Mutating a helical minibinder against the repressor AcrR

A loop lysine, its charged tip held by the binder, was the most distinctive residue of this site on AcrR, the transcriptional repressor of a multidrug efflux transporter in Escherichia coli. Most of the surrounding site was helical. All structures and binding effects described here were computed, not measured in a laboratory.

Target sequence: SLKTSIKTITYLSDIGCLEIQGASLPGDPLSVLREILIHVLESTVTEERRRLLMEIIFHKCEFVGEMAVVQQAQRNLCLESYDRIEQTLKHCIEAKMLPADLMTRRAAIIMRGYISGLMENWLFAPQSFDLKKEARDYVAILLEMYLLCPTLRNPATNE

Starting binder, 83 residues: MTEKEKQYIKDQAEVVIAKLKTLKKQGDLRSVDILAEDFVPFLLEYRPQGNEEVKEEVEKVVATGDSDKIIEFVENLVKEVLK

Predicted complex (target, then binder):
Amino acid sequence: SLKTSIKTITYLSDIGCLEIQGASLPGDPLSVLREILIHVLESTVTEERRRLLMEIIFHKCEFVGEMAVVQQAQRNLCLESYDRIEQTLKHCIEAKMLPADLMTRRAAIIMRGYISGLMENWLFAPQSFDLKKEARDYVAILLEMYLLCPTLRNPATNE
Amino acid sequence: MTEKEKQYIKDQAEVVIAKLKTLKKQGDLRSVDILAEDFVPFLLEYRPQGNEEVKEEVEKVVATGDSDKIIEFVENLVKEVLK
């Protein structure tokens, strides 16, 4: 189940969707999300096959020629990724692990960019920071923003 | 399978197949192998049965070293999953 969730996340930054979590990870969906994100970052460093796959995704396929034809599919997948992340965040809200007034779309956009950017930056310059060592803290920072940042709160939901 | 799930699989397949063809044109045959071997398990999550046989088949196809056969295998599996 966790391995299945991780594989789904790998393809186009599709993070922890509800569909996979329907295999019943009861009690603490935020902890499940945290561990998935940490694994995504750590495995980029520690697993050669996964690292090579991320290099293909980020650096080896320019959107020219064959790839230009699929730009609309890529945009659709980006939007689907946001939808799936939002559903995961809403599940965490339902479990009372994230604030009820969290702006889930803004949070989803930030998560996708944050996780993808860390991987892409590390792959480009692996000696610039220790992604494996920092992964847990980077994920903690992201989730702390969701818990504490007023700019991620929707005041209209209190009306 | 819902229509939304079918569209998701179609979008993923279009992108992955385009990447496989691009990598083949670049002569990056190892990346063709890696991407195909990782995409097949993704597709198998939407397939009701016979998944171990398909995993064995993809290993055999990759072992041929023939990127055209690898791409054809992926294309045929996508069609089967989307039936």

The binder engaged the target mainly through its first two helices. Each round mutated the running best, initially the starting design, and mutations were carried forward only if predicted binding improved.

Round 1 tested D11→T/E37→Y. In helix 1, binder D11 lay against target A73, N76 and L77 and hydrogen-bonded to N76, while E37, in helix 2, grazed target R49. Predicted binding stayed put. Threonine kept A73 and L77 but lost N76, and tyrosine settled against R49. The hydrogen bond was apparently dispensable, unless the tyrosine compensated.

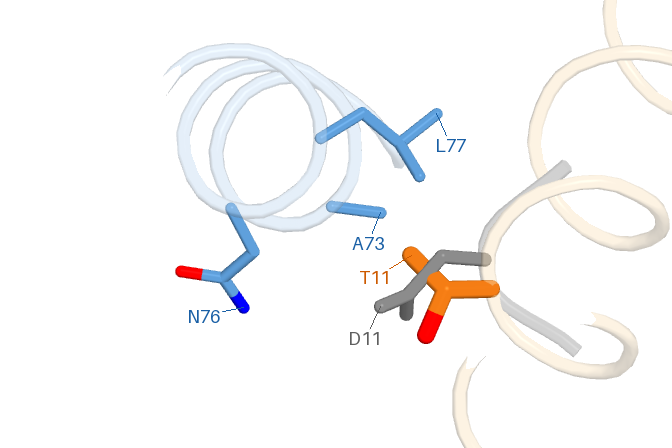
D11→T beside target A73, N76 and L77, with the old side chain gray, the new one orange and target residues blue. Only one of the repeated predictions is pictured each time, with dashes for its possible hydrogen bonds; the text follows the consensus of the predictions, so the two can differ.

Round 2 introduced E5→L/I34→L. Binder E5, in helix 1, had no lasting target contact, whereas I34, in helix 2, rested on target L52, L53 and I56. Relative to the running best, the modelled interaction was neither stronger nor weaker. Position 5 stayed uninvolved, and binder L34 reached target R49 and L52, suggesting that this largely hydrophobic patch accepted more than one shape.

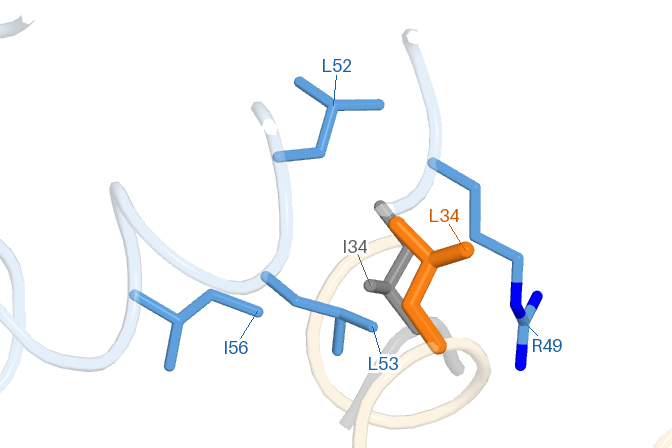
I34→L with target R49, L52, L53 and I56.

Round 3 combined L23→K/E37→V. Binder L23, late in helix 1, leaned on target K60 and C61, and E37 brushed target R49. In the prediction, the pair left binding as it was. Lysine only skimmed target I56 and H59, and valine remained marginal at R49. The original leucine contacts probably contributed little.

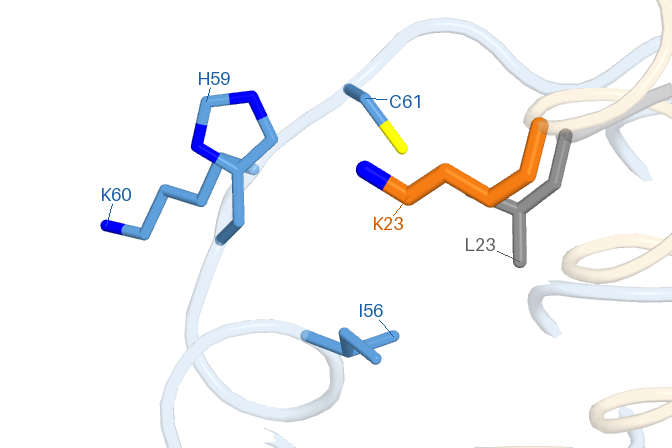
L23→K with target I56, H59, K60 and C61.

Round 4 made R30→K/Y46→G, both in helix 2. Binder R30 formed a salt bridge with target E48, and Y46 lightly touched target E19 and R84. The variant was predicted to bind about as tightly as the running best. The bridge disappeared, lysine merely brushed target L52, and glycine made no stable contact. A new bridge from binder E45 to target K7 may have offset the loss.

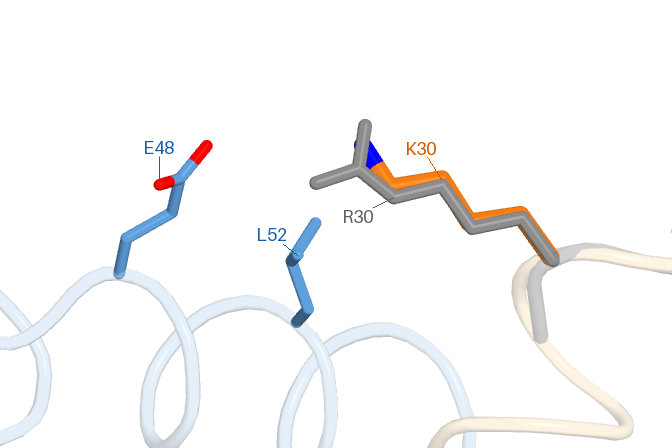
R30→K with target E48 and L52.

Round 5 examined D11→H/K19→N in helix 1. Binder D11 held target N76 alongside A73 and L77, and K19 lay against target C61 and M67. Computed affinity decreased. Histidine kept the aspartate's contacts and added a hydrogen bond to target E80, but asparagine lost M67, and binder V15 left target V70. Either the bulkier ring or the shorter reach at position 19 could have been responsible.

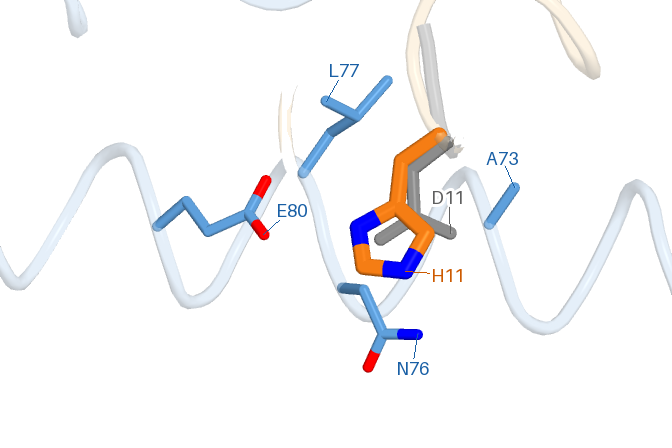
D11→H with target A73, N76, L77 and E80.

Round 6 paired D11→T/Q12→R. Binder D11 contacted target A73, N76 and L77, and its neighbor Q12 touched target L12 and L77. Predicted binding remained comparable. The binder shifted, with arginine against target I15 and L77 and threonine again missing N76. This reinforced the inference that a small side chain could serve at position 11 without the hydrogen bond.

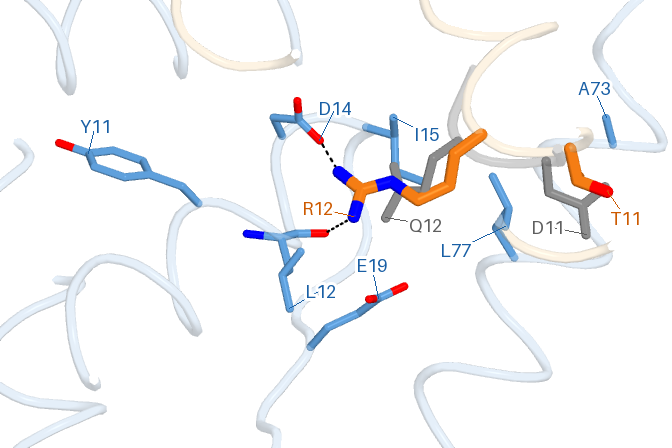
Q12→R and D11→T with nearby target residues, including I15, A73 and L77.

Round 7 tried F39→M/E45→L in helix 2. Binder F39 rested against target Y11, with a backbone hydrogen bond, and E45 hydrogen-bonded to target T8. Modelled binding held steady. Methionine made no persistent contact, and leucine lay against T8 without bonding to it, so neither original interaction seemed essential.

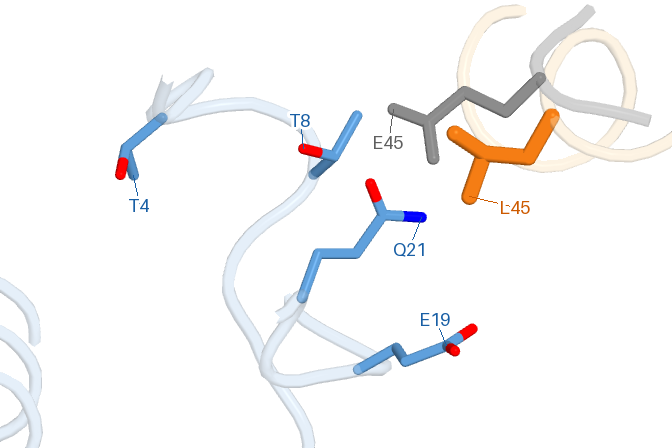
E45→L with target T4, T8, E19 and Q21.

Round 8 introduced K21→R/I34→Y. Binder K21, in helix 1, touched target E66, and I34 sat on target L52, L53 and I56. The predicted interaction became neither stronger nor weaker. Arginine found no stable partner, and tyrosine met target R49 and L52 as the binder repositioned. The patch evidently had room for an aromatic ring.

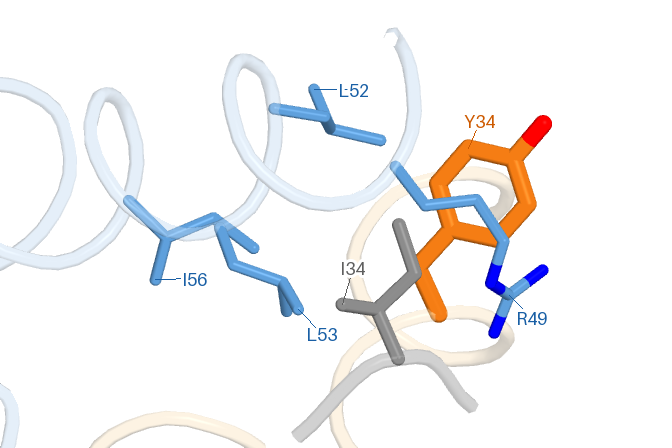
I34→Y with target R49, L52, L53 and I56.

Round 9 tested E45→D/Y46→D. Binder E45 hydrogen-bonded to target T8, and Y46 skimmed target E19 and R84. The mutations left computed binding essentially as it was. The shorter acid still bonded to T8, while position 46 lost contact. As in round 4, the tyrosine appeared expendable.

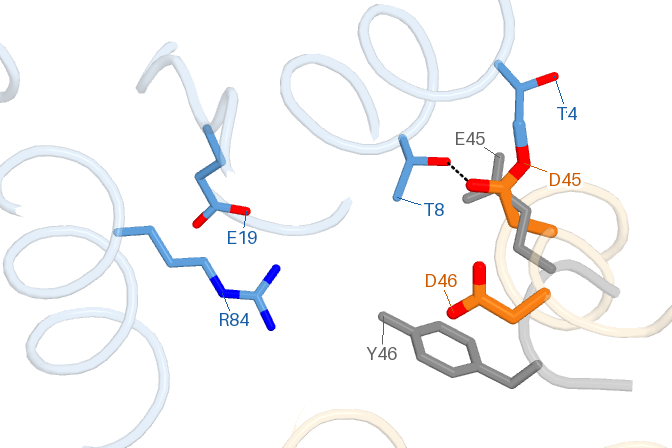
E45→D and Y46→D with target T4, T8, E19 and R84.

Round 10 made T22→I/D33→N. Binder T22, in helix 1, only grazed target E66 and M67, and D33, in helix 2, had no regular partner. The variant was predicted to bind more tightly and became the running best. Isoleucine nestled against target C61 and F63, and binder V15 and A18 also gained contact with F63, while asparagine remained uninvolved. A hydrophobic cluster around the aromatic ring was the likely explanation, although neither mutation was tested alone.

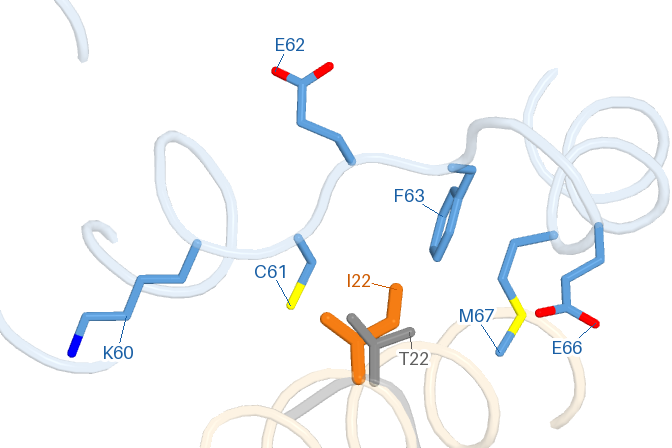
T22→I with the target loop from K60 to F63, plus E66 and M67.

Round 11 combined D11→M/I22→S. Binder D11 contacted target A73, N76 and L77, and I22 covered target C61 and F63. Predicted affinity decreased sharply. Methionine lost A73 and the N76 hydrogen bond, serine scarcely reached F63, and binder V15 also left that ring. A small polar residue probably undid the cluster, and the longer side chain at position 11 may have added to the cost.

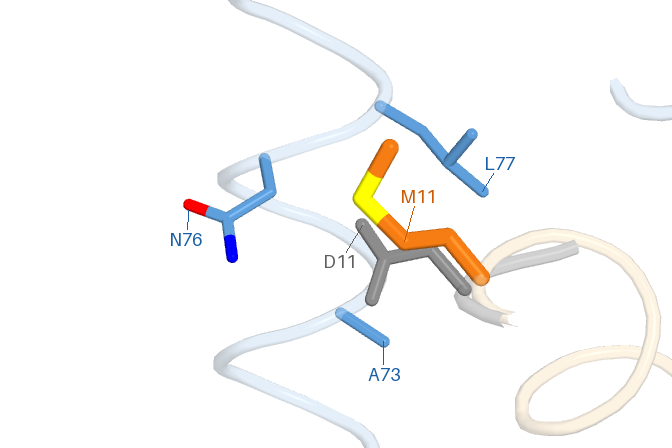
D11→M with target A73, N76 and L77.

Round 12 examined K4→R/Q12→N in helix 1. Binder K4 brushed target E80, and Q12 lay against target L77. Modelled binding remained comparable. Asparagine retained L77, and arginine formed a salt bridge with E80 but approached target R84, whose like charge may have cancelled the benefit.

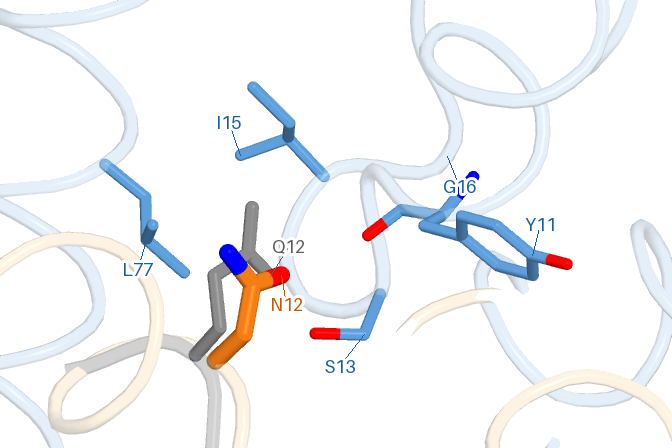
Q12→N with nearby target residues, including Y11, I15 and L77.

Round 13 paired K19→R/D38→A. Binder K19 now rested on target C61 and F63, and D38, in helix 2, touched target Y11 and L53. Predicted binding went up, and this variant became the running best. Arginine kept the lysine's contacts, reached target I57 and formed a salt bridge with target D14, while alanine retained L53. The long side chain plausibly suited a nonpolar surface with an acid beyond it, but removing a charge beside L53 could also have helped.

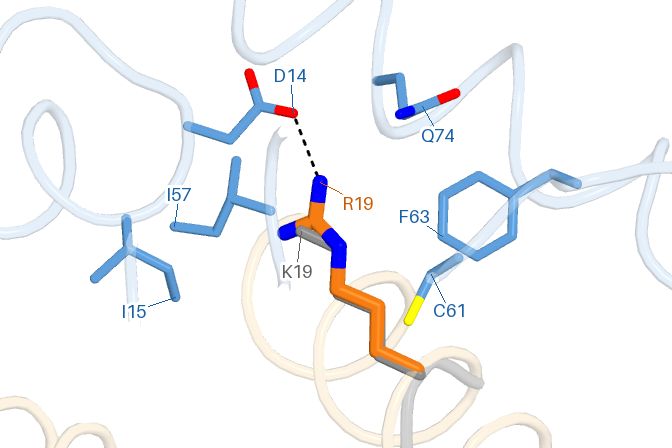
K19→R with nearby target residues, including D14, I57, C61 and F63.

Round 14 tried K4→R/D28→Y. Binder K4 grazed target E80, and D28, in the loop between helices 1 and 2, formed a salt bridge with target K60. The computed interaction was weaker. Arginine again bridged to E80, but tyrosine only brushed K60, and binder Q26 lost its hydrogen bond to the K60 backbone. Because K4→R had been tolerated in round 12, losing the acid beside the lysine was the likelier cause.

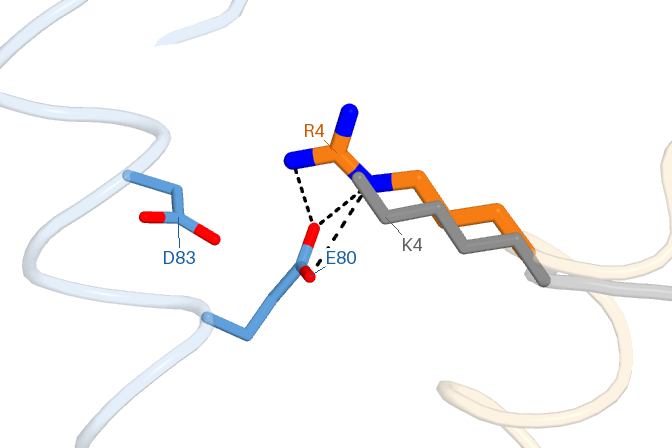
K4→R with target E80 and D83.

Round 15 introduced A18→L/F39→L. Binder A18, in helix 1, sat against target F63 and V70, while F39 no longer had a consistent partner. The pair greatly reduced predicted binding. The binder moved, with its L18 meeting target M67, V69 and V70 and its L39 making no lasting contact. Binder positions 15, 18 and 19 all lost target F63, suggesting that leucine was too large for the alanine's space.

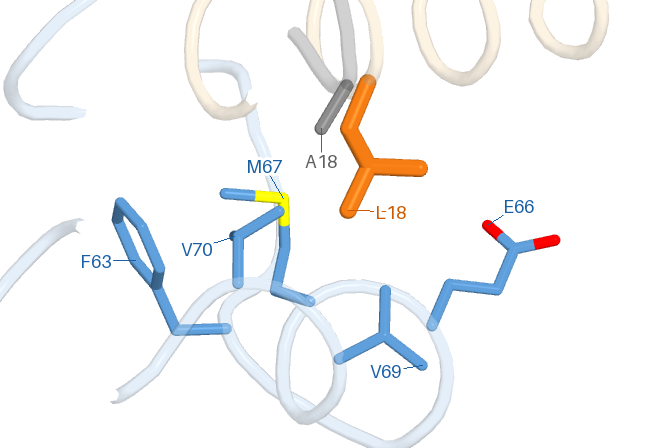
A18→L with target F63, E66, M67, V69 and V70.

Round 16 tested D11→L/I34→M. Binder D11 lay against target A73, N76 and L77, and I34 against target L52, L53 and I56. The variant was predicted to bind far less tightly. Leucine exchanged A73 for target E80 and lost the hydrogen bond, the binder shifted, and its V15 left target F63 and V70. Methionine contacted target R49 and L52, like the tolerated replacements at position 34, so suspicion fell mainly on position 11.

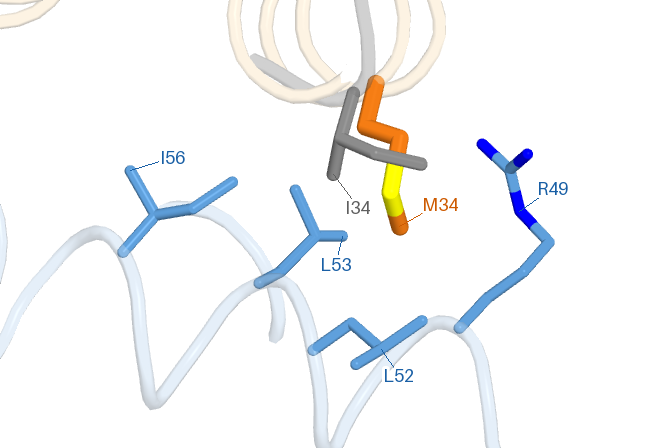
I34→M with target R49, L52, L53 and I56.

Round 17 made D11→E/L23→I. Binder D11 hydrogen-bonded to target N76 beside A73 and L77, and L23 leaned on target K60 and C61. Computed affinity decreased. Glutamate preserved the aspartate's contacts, but binder E14 lost target A73 and V15 lost target V70. Isoleucine only skimmed target I56, K60 and C61. Since position 23 had tolerated lysine, the longer acid may have nudged helix 1 away, though isoleucine could have contributed.

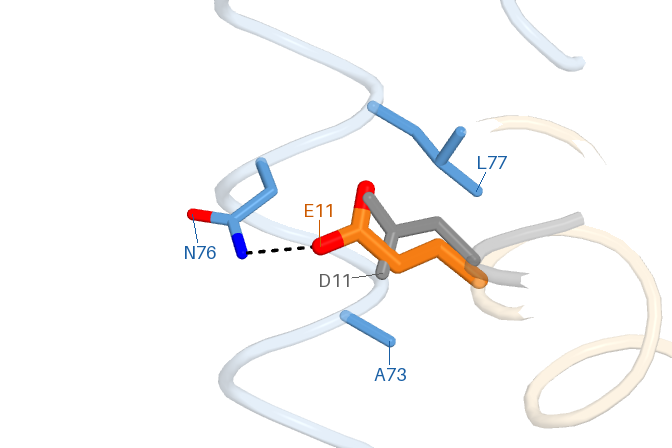
D11→E with target A73, N76 and L77.

The best design overall came from round 13 and carried K19→R/T22→I/D33→N/D38→A. It was predicted to bind better than the starting design, with a confidently modelled interface.

Final sequence: MTEKEKQYIKDQAEVVIARLKILKKQGDLRSVNILAEAFVPFLLEYRPQGNEEVKEEVEKVVATGDSDKIIEFVENLVKEVLK

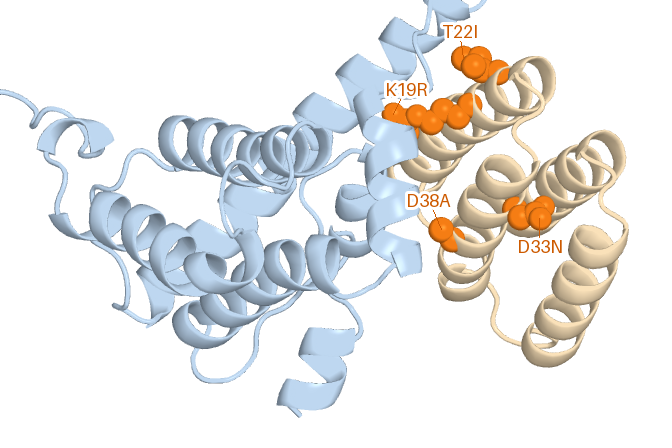
The final complex, with the target pale blue, the binder pale orange and side chains that differ from the start as orange spheres.

The predictions favored a binder whose first helix fitted closely around target F63, with valine at position 15, a small alanine at 18 and a hydrophobic isoleucine at 22. They also favored arginine at 19 reaching target D14, aspartate at 28 pairing with target K60, and a compact aspartate or threonine at 11. In helix 2, hydrophobic residues at 34 and 38 covered target L52 and L53, while positions 30, 37, 45 and 46 tolerated change. Because mutations came in pairs, these assignments remained inferences. The changes to avoid, on the same evidence, were larger side chains at 11 or 18, small polar ones at 19 or 22, and loss of the acid at 28.